The target is a helix-turn-helix domain-containing protein from Burkholderiales, possibly just one domain of it: MKALSVKQVAEKLSLGQSTIYRMVANGEFPEPFVIYGNRKAWMEEDVDAWLAKKAGRPPAQQPPVSQFDTTQLCLA

The starting design is a 93-residue minibinder: SSLEELAQEILAEMRAEFEEEARERMGDAVSPEEVRQYFEEFAENVIDAVRDDPAKVPSERAARAFVREFKEAYLAYVVHQLRKKGLLPPPGG

The two are predicted to dock like this:
């Protein structure tokens, strides 16, 4: 899980920082959250999901199996 | 560096225009201190952008256009954030 600054988002997408701000202003990009003080950030996973949707791809996800060895705990 | 110094000069010249536009767009939703903080964030981001891609600003004319374009995008973003908080009315109404 990684938080990206506007600079890092711009680098990741090969866009200008001003373009990122404009897209947020137009409702065309995920909203940032406050990470510290007045500084905003985006979760990388949200940026990746947006990019996948923009490219016409399904969201990357799915499902690892949970595989720990459950004792039968229940017991009862 | 001379490019960062040029950007700082342009930002200093633009401060009054930025603050006037912020007041016009945001009105009573922001205090003078908040406008100053917005300008400082905008300026920091401009300097970071110039540092990251110096080739984008090959001349003073290009640098001025870059800073002005960045200002428009940043102010639109701040207005958007204030509208989300209910501190400004939606556009057109």
């Amino acid at each position: 899980m990684k938080a990206l600054s506007v600079k890092q988002v711009a680098e990741k997408l090969s866009l200008g920082q001003s373009t990122i701000y404009r897209m947020v202003a137009n409702g065309e990009f995920p909203e940032p959250f406050v990470i510290y003080g007045n500084r905003k950030a985006w979760m990388e996973e949200d940026v990746d999901a947006w990019l996948a949707k923009k490219a016409g791809r399904p969201p990357a996800q799915q499902p690892p199996v949970s595989q720990f060895d459950t004792t039968q705990l229940c017991l009862a | 560096s001379s490019l960062e110094e040029l950007a700082q000069e342009i930002l200093a010249e633009m401060r009054a225009e930025f603050e006037e536009e912020a007041r016009e767009r945001m009105g009573d939703a922001v205090s003078p201190e908040e406008v100053r903080q917005y300008f400082e964030e905008f300026a920091e981001n401009v300097i970071d952008a110039v540092r990251d891609d110096p080739a984008k600003v090959p001349s003073e004319r290009a640098a001025r256009a870059f800073v002005r374009e960045f200002k428009e995008a940043y102010l639109a973003y701040v207005v958007h954030q204030l509208r989300k908080k209910g501190l400004l009315p939606p556009p057109g109404g």

The site centers on a helical stretch of the target that presents Gln17, Ser18, Tyr21, Arg22, Val24 and Ala25, with Glu31 and Pro32 in a loop alongside. The binder's third helix lies across these residues, while its second helix reaches the target's Lys7, Tyr21 and Asn38.

Nothing here is measured in a lab: the structures and the effect of every substitution are computed predictions. Each step modifies the running best, and its substitutions carry forward only if the design improves.

## Step 1: Positions 49 and 73

Does binding get better or worse with Ala49 to Asp and Ala73 to Asn?

Result: Better, the prediction says, and both carry forward. On the second helix, Ala49 only grazes the target's Gln17, whereas Asp packs against it and forms a hydrogen bond. On the third, Asn73 keeps alanine's packing on the target's Ser18 and Arg22 and adds a hydrogen bond to the Ser18 backbone. Polar groups seem to suit this polar patch, though either substitution could be responsible.

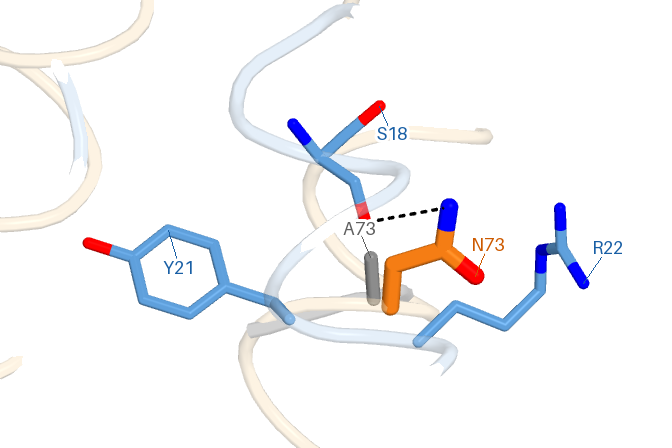
Ala73 to Asn, with the old side chain in gray, the new one in orange and the target's Ser18, Tyr21 and Arg22 in blue. Only one of the repeated predictions is pictured each time, with dashes for its possible hydrogen bonds; the text counts only contacts that most of the models share.

## Step 2: Positions 49 and 74

What is the impact of Asp49 to Leu with Tyr74 to Trp?

Result: Strongly negative, by prediction, so both are dropped. The binder no longer finds a convincing placement on the target. Leucine cannot make Asp49's hydrogen bond to the target's Gln17, and tryptophan adds bulk where Tyr74 rests on the target's Tyr21. Either could be the problem.

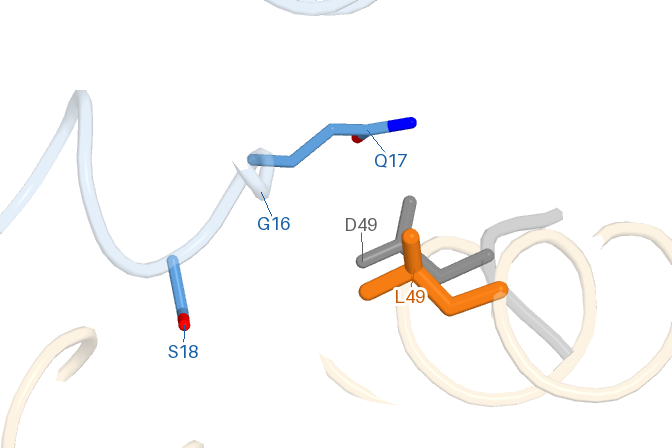
Asp49 to Leu, beside the target's Gly16, Gln17 and Ser18.

## Step 3: Positions 77 and 80

Do Tyr77 to Phe and His80 to Arg weaken the interaction?

Result: No, the modelled interaction tightens, and both join the running best. Phe77 keeps tyrosine's packing on the target's Tyr21, Val24 and Pro32 and also touches Lys40 and Trp42. One turn along the third helix, Arg80 preserves histidine's packing and its hydrogen bond to the target's Val24 backbone, but replaces a hydrogen bond to Glu31 with a salt bridge. A nonpolar ring on a largely nonpolar patch and a positive charge beside an acid are both plausible contributors.

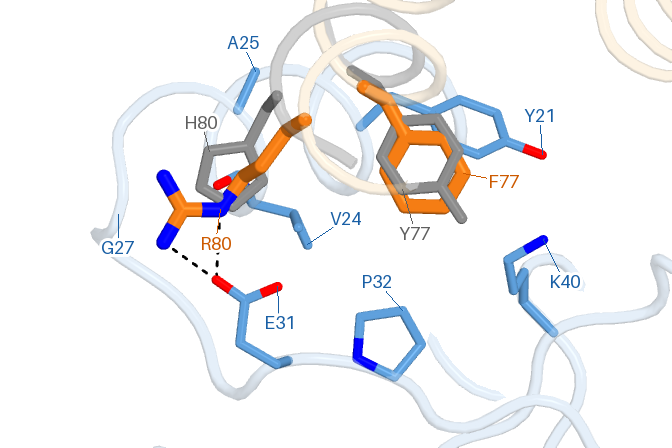
Tyr77 to Phe and His80 to Arg, near the target's Tyr21, Val24, Glu31 and Pro32.

## Step 4: Position 40

In short, what should we expect from changing the binder's Glu40 to Ala?

Result: No real effect is expected, so glutamate stays. Neither side chain makes lasting contact with the target from this spot on the second helix.

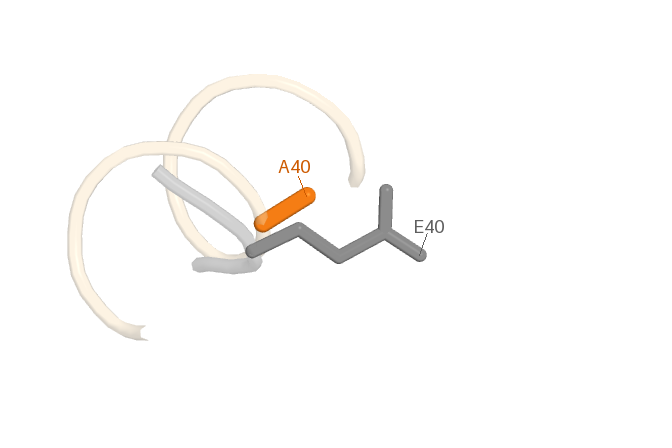
The binder's Glu40 to Ala, with no target residue close enough to draw.

## Step 5: Position 45

Would Asn45 to Ser disrupt binding?

Result: No, it greatly enhances predicted binding and enters the running best. Like asparagine, serine hydrogen-bonds to the target's Gln17 and Tyr21 and packs on Gln17. The changes lie elsewhere: the binder's Asp48 gains a hydrogen bond to Gln17, and its Phe77 lets go of the target's Lys40 and Trp42. A shorter side chain may let the second helix settle more comfortably, though the contacts alone hardly explain so large a gain.

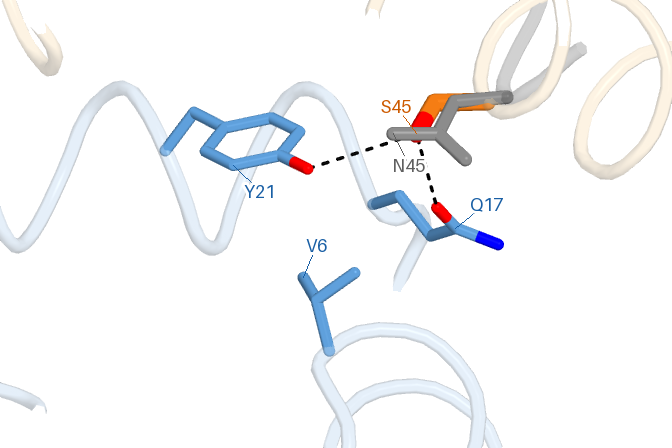
Asn45 to Ser, beside the target's Val6, Gln17 and Tyr21.

## Step 6: Position 81

Is binding better or worse with Gln81 to Ser?

Result: Worse, as modelled, so glutamine stays. From the third helix, Gln81 hydrogen-bonds to the target's Glu31 and packs on Pro32. Serine, probably too short to reach this loop, makes no stable contact. The neighboring Arg80 also loses its packing on the target's Val24 and Glu31.

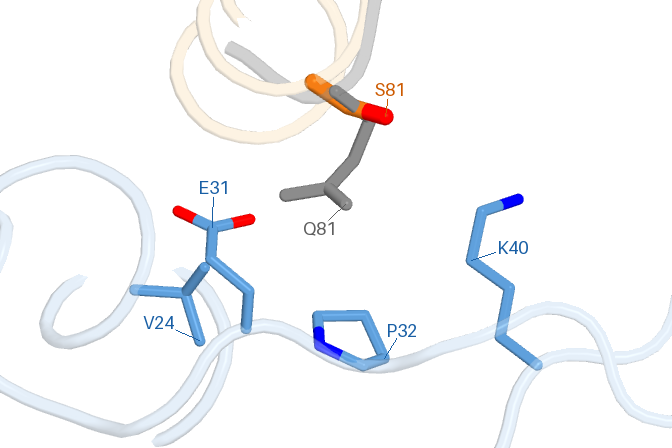
Gln81 to Ser, near the target's Val24, Glu31, Pro32 and Lys40.

## Step 7: Positions 21 and 84

How much difference do the binder's Glu21 to Asp and Lys84 to Arg make?

Result: A negligible one in the prediction, and neither is kept. Position 21, on the first helix, stays clear of the target. Arg84 packs on the target's Glu31 as lysine does and adds a salt bridge, while the binder's Glu69 pairs with the target's Arg22. Since Arg80 already pairs with Glu31, another positive partner may have little to offer.

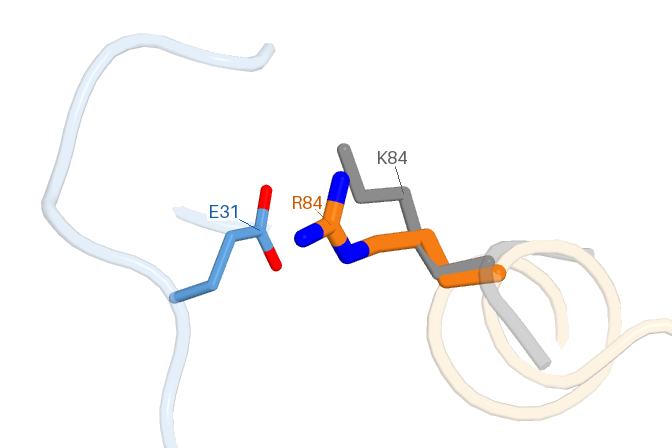
Lys84 to Arg, beside the target's Glu31.

## Step 8: Positions 9 and 85

Do Glu9 to Ala and Lys85 to Gln loosen the complex?

Result: No, the computed interaction is essentially unaffected, and the running best stands. Position 9, on the first helix, does not engage the target in either form. Lys85 merely brushes the target's Val34, and glutamine brushes Val34 and Lys40, so little is at stake.

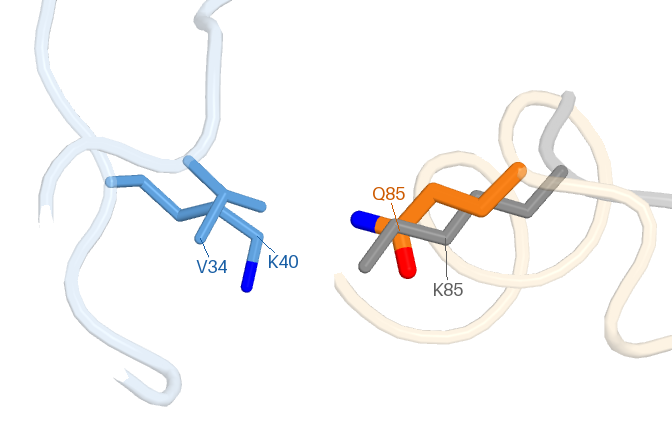
Lys85 to Gln, near the target's Val34 and Lys40.

## Step 9: Positions 49 and 70

What is the expected effect of Asp49 to Asn with Phe70 to Glu?

Result: Binding is expected to fall sharply, and both are discarded. No reliable bound arrangement emerges. In the running best, Asp49 packs on the target's Gly16 and Gln17 and hydrogen-bonds to the backbone of Gln17 and Ser18. Exposed backbone NH groups near the start of a helix often favor a negative charge, which asparagine lacks. Glutamate, meanwhile, puts a charge where Phe70's ring covers the target's Gln17, Ser18 and Tyr21. The two effects cannot be separated.

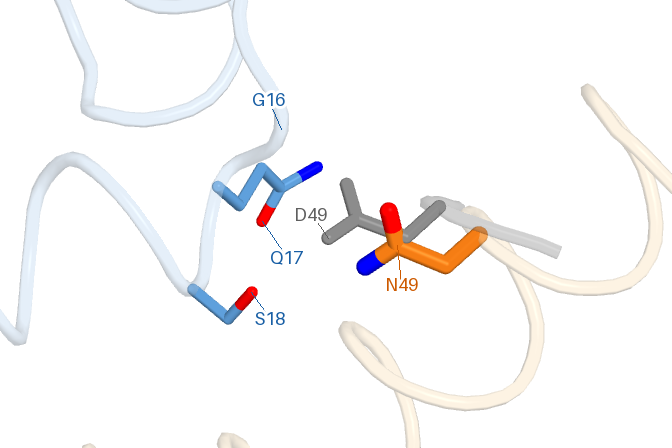
Asp49 to Asn, beside the target's Gly16, Gln17 and Ser18.

## Step 10: Positions 73 and 74

Would Asn73 to Trp and Tyr74 to Trp disturb binding?

Result: Yes, predicted binding is severely disrupted, and neither is kept. Trp73 packs on the target's Arg22 and Asn26 but gives up asparagine's hydrogen bond to Ser18. Trp74 still rests on the target's Tyr21, yet the binder's Ser45 loses its hydrogen bond to that residue. Such large rings may shift the helices out of their preferred fit.

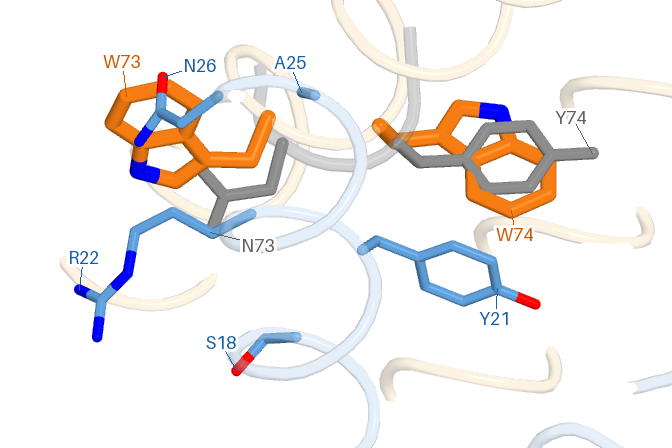
Asn73 to Trp and Tyr74 to Trp, near the target's Ser18, Tyr21, Arg22 and Asn26.

## Step 11: Position 80

Does Arg80 to Tyr make binding stronger or weaker?

Result: Weaker, according to the prediction, so arginine stays. Tyrosine still packs on the target's Val24, Ala25 and Glu31, but it loses the hydrogen bond to the Val24 backbone and offers Glu31 a hydrogen bond in place of a salt bridge. The binder's Gln81 also loses its bond to Glu31. Lys84 picks up a salt bridge there, apparently without making up the difference.

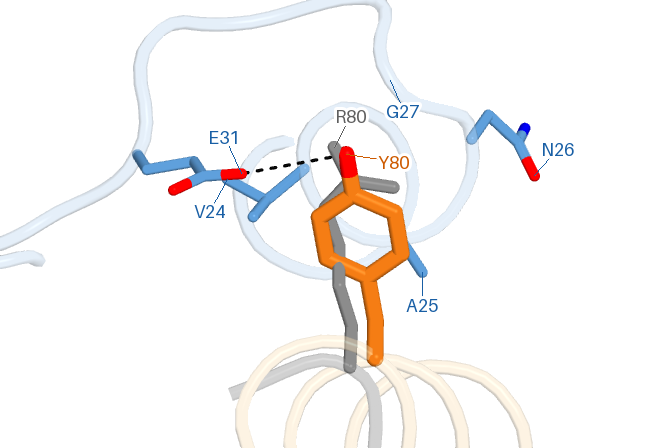
Arg80 to Tyr, near the target's Val24, Ala25 and Glu31.

## Step 12: Positions 45 and 49

How would you describe the impact of Ser45 to Ala with Asp49 to Thr?

Result: Very negative in the model, and both are dropped. Alanine has no hydroxyl to bond with the target's Gln17 and Tyr21, and threonine fails to reproduce aspartate's bonds to the Gln17 and Ser18 backbone. Both barely reach Gln17, and the binder's Asp48 loses its hydrogen bond to it too. The collapse of this polar network likely explains the drop.

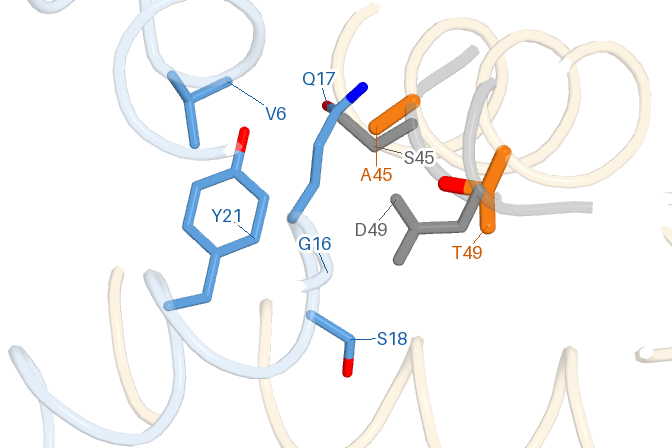
Ser45 to Ala and Asp49 to Thr, near the target's Gln17, Ser18 and Tyr21.

## Step 13: Position 37

Does Gln37 to Glu weaken the interaction?

Result: No, the predicted interaction hardly changes, and glutamine stays. From the second helix, either side chain hydrogen-bonds to Asn38 in a target loop. They have similar reach and both can accept a hydrogen bond, which may be all this contact needs.

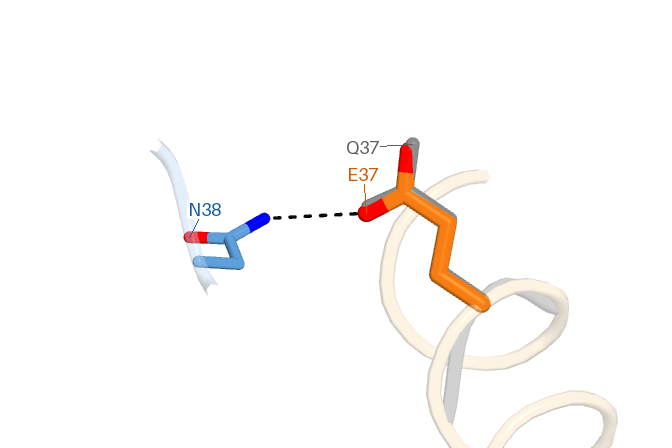
Gln37 to Glu, beside the target's Asn38.

## Step 14: Positions 41 and 45

Briefly, what should Glu41 to Asp and Ser45 to Gln do to binding?

Result: They are expected to diminish it greatly, so neither is kept. Asp41 loses glutamate's faint touch on the target's Tyr21. Gln45 packs on the target's Gln17 and Tyr21 and still hydrogen-bonds to Tyr21, but no longer to Gln17. Along the same helix, Gln37 and Asp49 lose their bonds to the target's Asn38 and Ser18 backbone, respectively. The longer side chain at 45 may be nudging the helix aside.

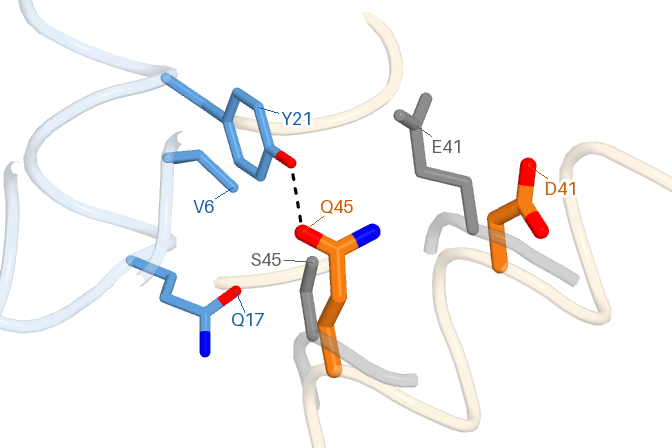
Glu41 to Asp and Ser45 to Gln, near the target's Val6, Gln17 and Tyr21.

## Step 15: Positions 74 and 76

Would Tyr74 to Leu and Ala76 to Gly disrupt binding?

Result: Yes, modelled binding suffers, and the running best stands. Leu74 still packs on the target's Tyr21, and Gly76 skims the target's Ala25 as alanine does, but the binder's Ser45 loses its hydrogen bond to Tyr21. Leucine may support that ring less well, or glycine may destabilize the third helix. The contacts do not settle it.

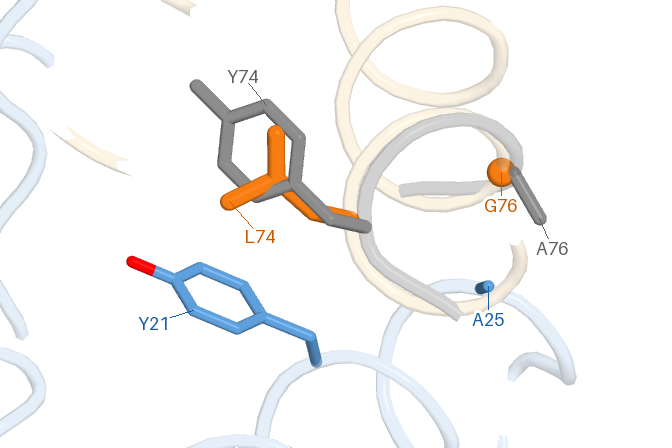
Tyr74 to Leu and Ala76 to Gly, beside the target's Tyr21 and Ala25.

## Step 16: Positions 45 and 80

Which way does binding move with Ser45 to Asp and Arg80 to His?

Result: It is predicted to get worse, so both are dropped. Asp45 keeps the hydrogen bond to the target's Tyr21 and forms a salt bridge with Arg39, but both it and the binder's Asp48 lose hold of the target's Gln17. His80 bonds to the target's Val24 and Ala25 backbone, while the salt bridge to Glu31 reverts to a hydrogen bond. The new contacts, including a salt bridge from the binder's Asp52 to the target's Lys7, do not seem to compensate.

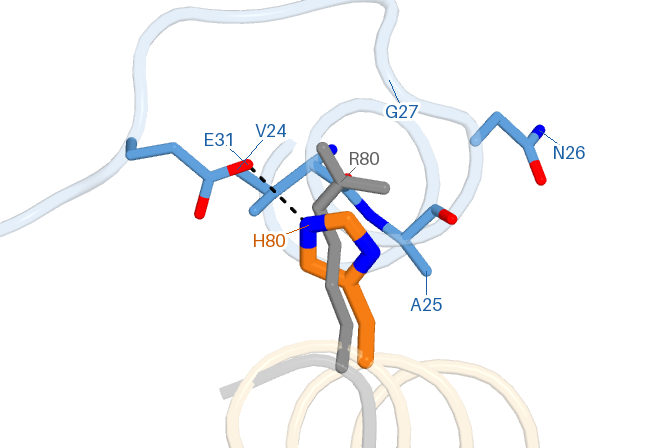
Arg80 to His, near the target's Val24, Ala25 and Glu31.

## Step 17: Positions 77 and 80

What impact do Phe77 to Leu and Arg80 to Tyr have together?

Result: A strongly negative one, as computed, and neither is kept. Leu77 retains phenylalanine's contacts with the target's Tyr21, Val24 and Pro32 and adds Lys40. Tyr80 loses the target's Val24 and Ala25 and holds only Glu31, without a salt bridge. Tyr80 alone costs less in step 11, which suggests that leucine adds to the damage, perhaps by filling the patch less well than a flat ring.

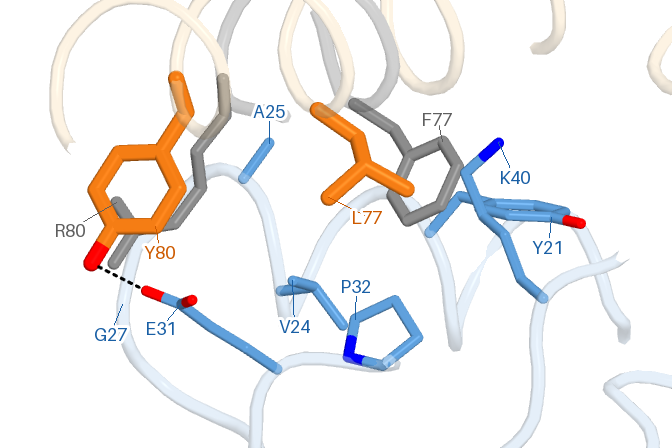
Phe77 to Leu and Arg80 to Tyr, near the target's Tyr21, Val24, Glu31 and Pro32.

## Step 18: Positions 45 and 77

Do Ser45 to Gln and Phe77 to Leu weaken the interaction?

Result: Yes, the predicted interaction weakens a great deal, and both are discarded. Gln45 packs on the target's Val6, Gln17 and Tyr21 but again lacks serine's hydrogen bond to Gln17. Leu77 trades the target's Val24 for Lys40, and the binder's Gln37 and Asn73 lose their bonds to the target's Asn38 and Ser18, respectively. Both helices appear to sit differently, though neither substitution is tested alone.

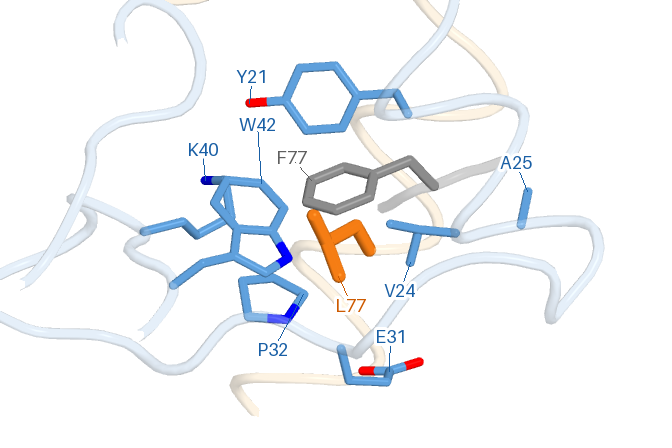
Phe77 to Leu, near the target's Tyr21, Val24, Pro32 and Lys40.

## Step 19: Position 80

What is the expected effect of Arg80 to Gln?

Result: It is expected to diminish binding, so arginine stays. Glutamine keeps the hydrogen bond to the target's Val24 backbone and the packing on Ala25, but loses the packing on Val24 and all contact with Glu31. The binder's Lys84 again forms a salt bridge with Glu31, without rescuing the design. As with tyrosine and histidine, the lack of a long, positively charged side chain is a likely cause.

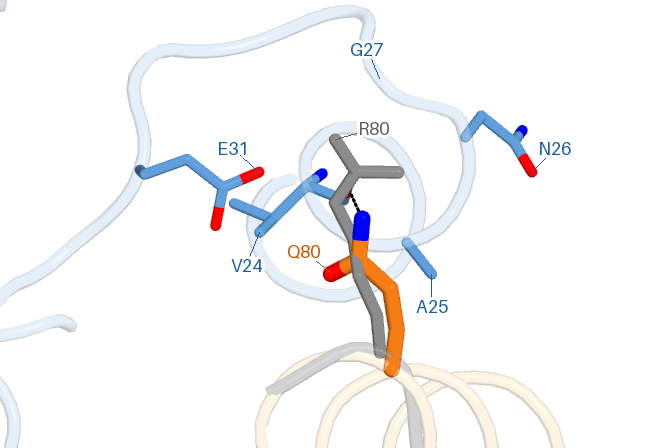
Arg80 to Gln, near the target's Val24, Ala25 and Glu31.

## The final design and what this target wants

The overall best is the design from step 5, carrying Asn45 to Ser, Ala49 to Asp, Ala73 to Asn, Tyr77 to Phe and His80 to Arg. Its interface is modelled with confidence, and it is predicted to bind far better than the start.

Its sequence is: SSLEELAQEILAEMRAEFEEEARERMGDAVSPEEVRQYFEEFAESVIDDVRDDPAKVPSERAARAFVREFKENYLAFVVRQLRKKGLLPPPGG

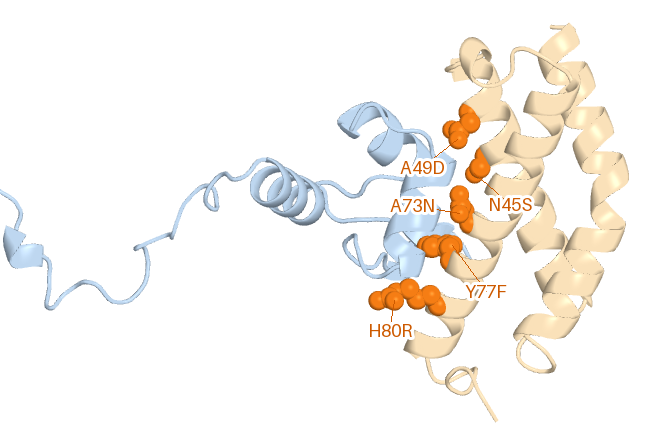
The final complex, with the target in pale blue, the binder in pale orange and the side chains that differ from the start as orange spheres.

On the binder's second helix, the predictions favor a compact polar network around the target's Gln17. Position 45 does best as serine, small yet able to hydrogen-bond to the target's Gln17 and Tyr21. Asp48 supports it, and Asp49 engages the backbone of the target's Gln17 and Ser18. Every design that replaces Ser45 or Asp49 fares worse, although always with a second substitution present.

On the third helix, the predictions favor aromatic rings around the target's Tyr21, supplied by Phe70, Tyr74 and Phe77, with the modestly sized, polar Asn73 beside the target's Ser18. Farther along, single substitutions support arginine at 80, spanning the target's Val24 and Glu31, and glutamine at 81, long enough to reach Glu31 and Pro32.

The modelled results argue against neutral residues at 80 and a short one at 81. With less certainty, since these come in pairs, they also discourage longer or nonpolar residues at 45, loss of the acid at 49, a charge at 70, tryptophan at 73 or 74, and leucine at 74 or 77. The substitutions tried at binder positions 9, 21, 37, 40, 84 and 85 make little predicted difference, even when they add a salt bridge.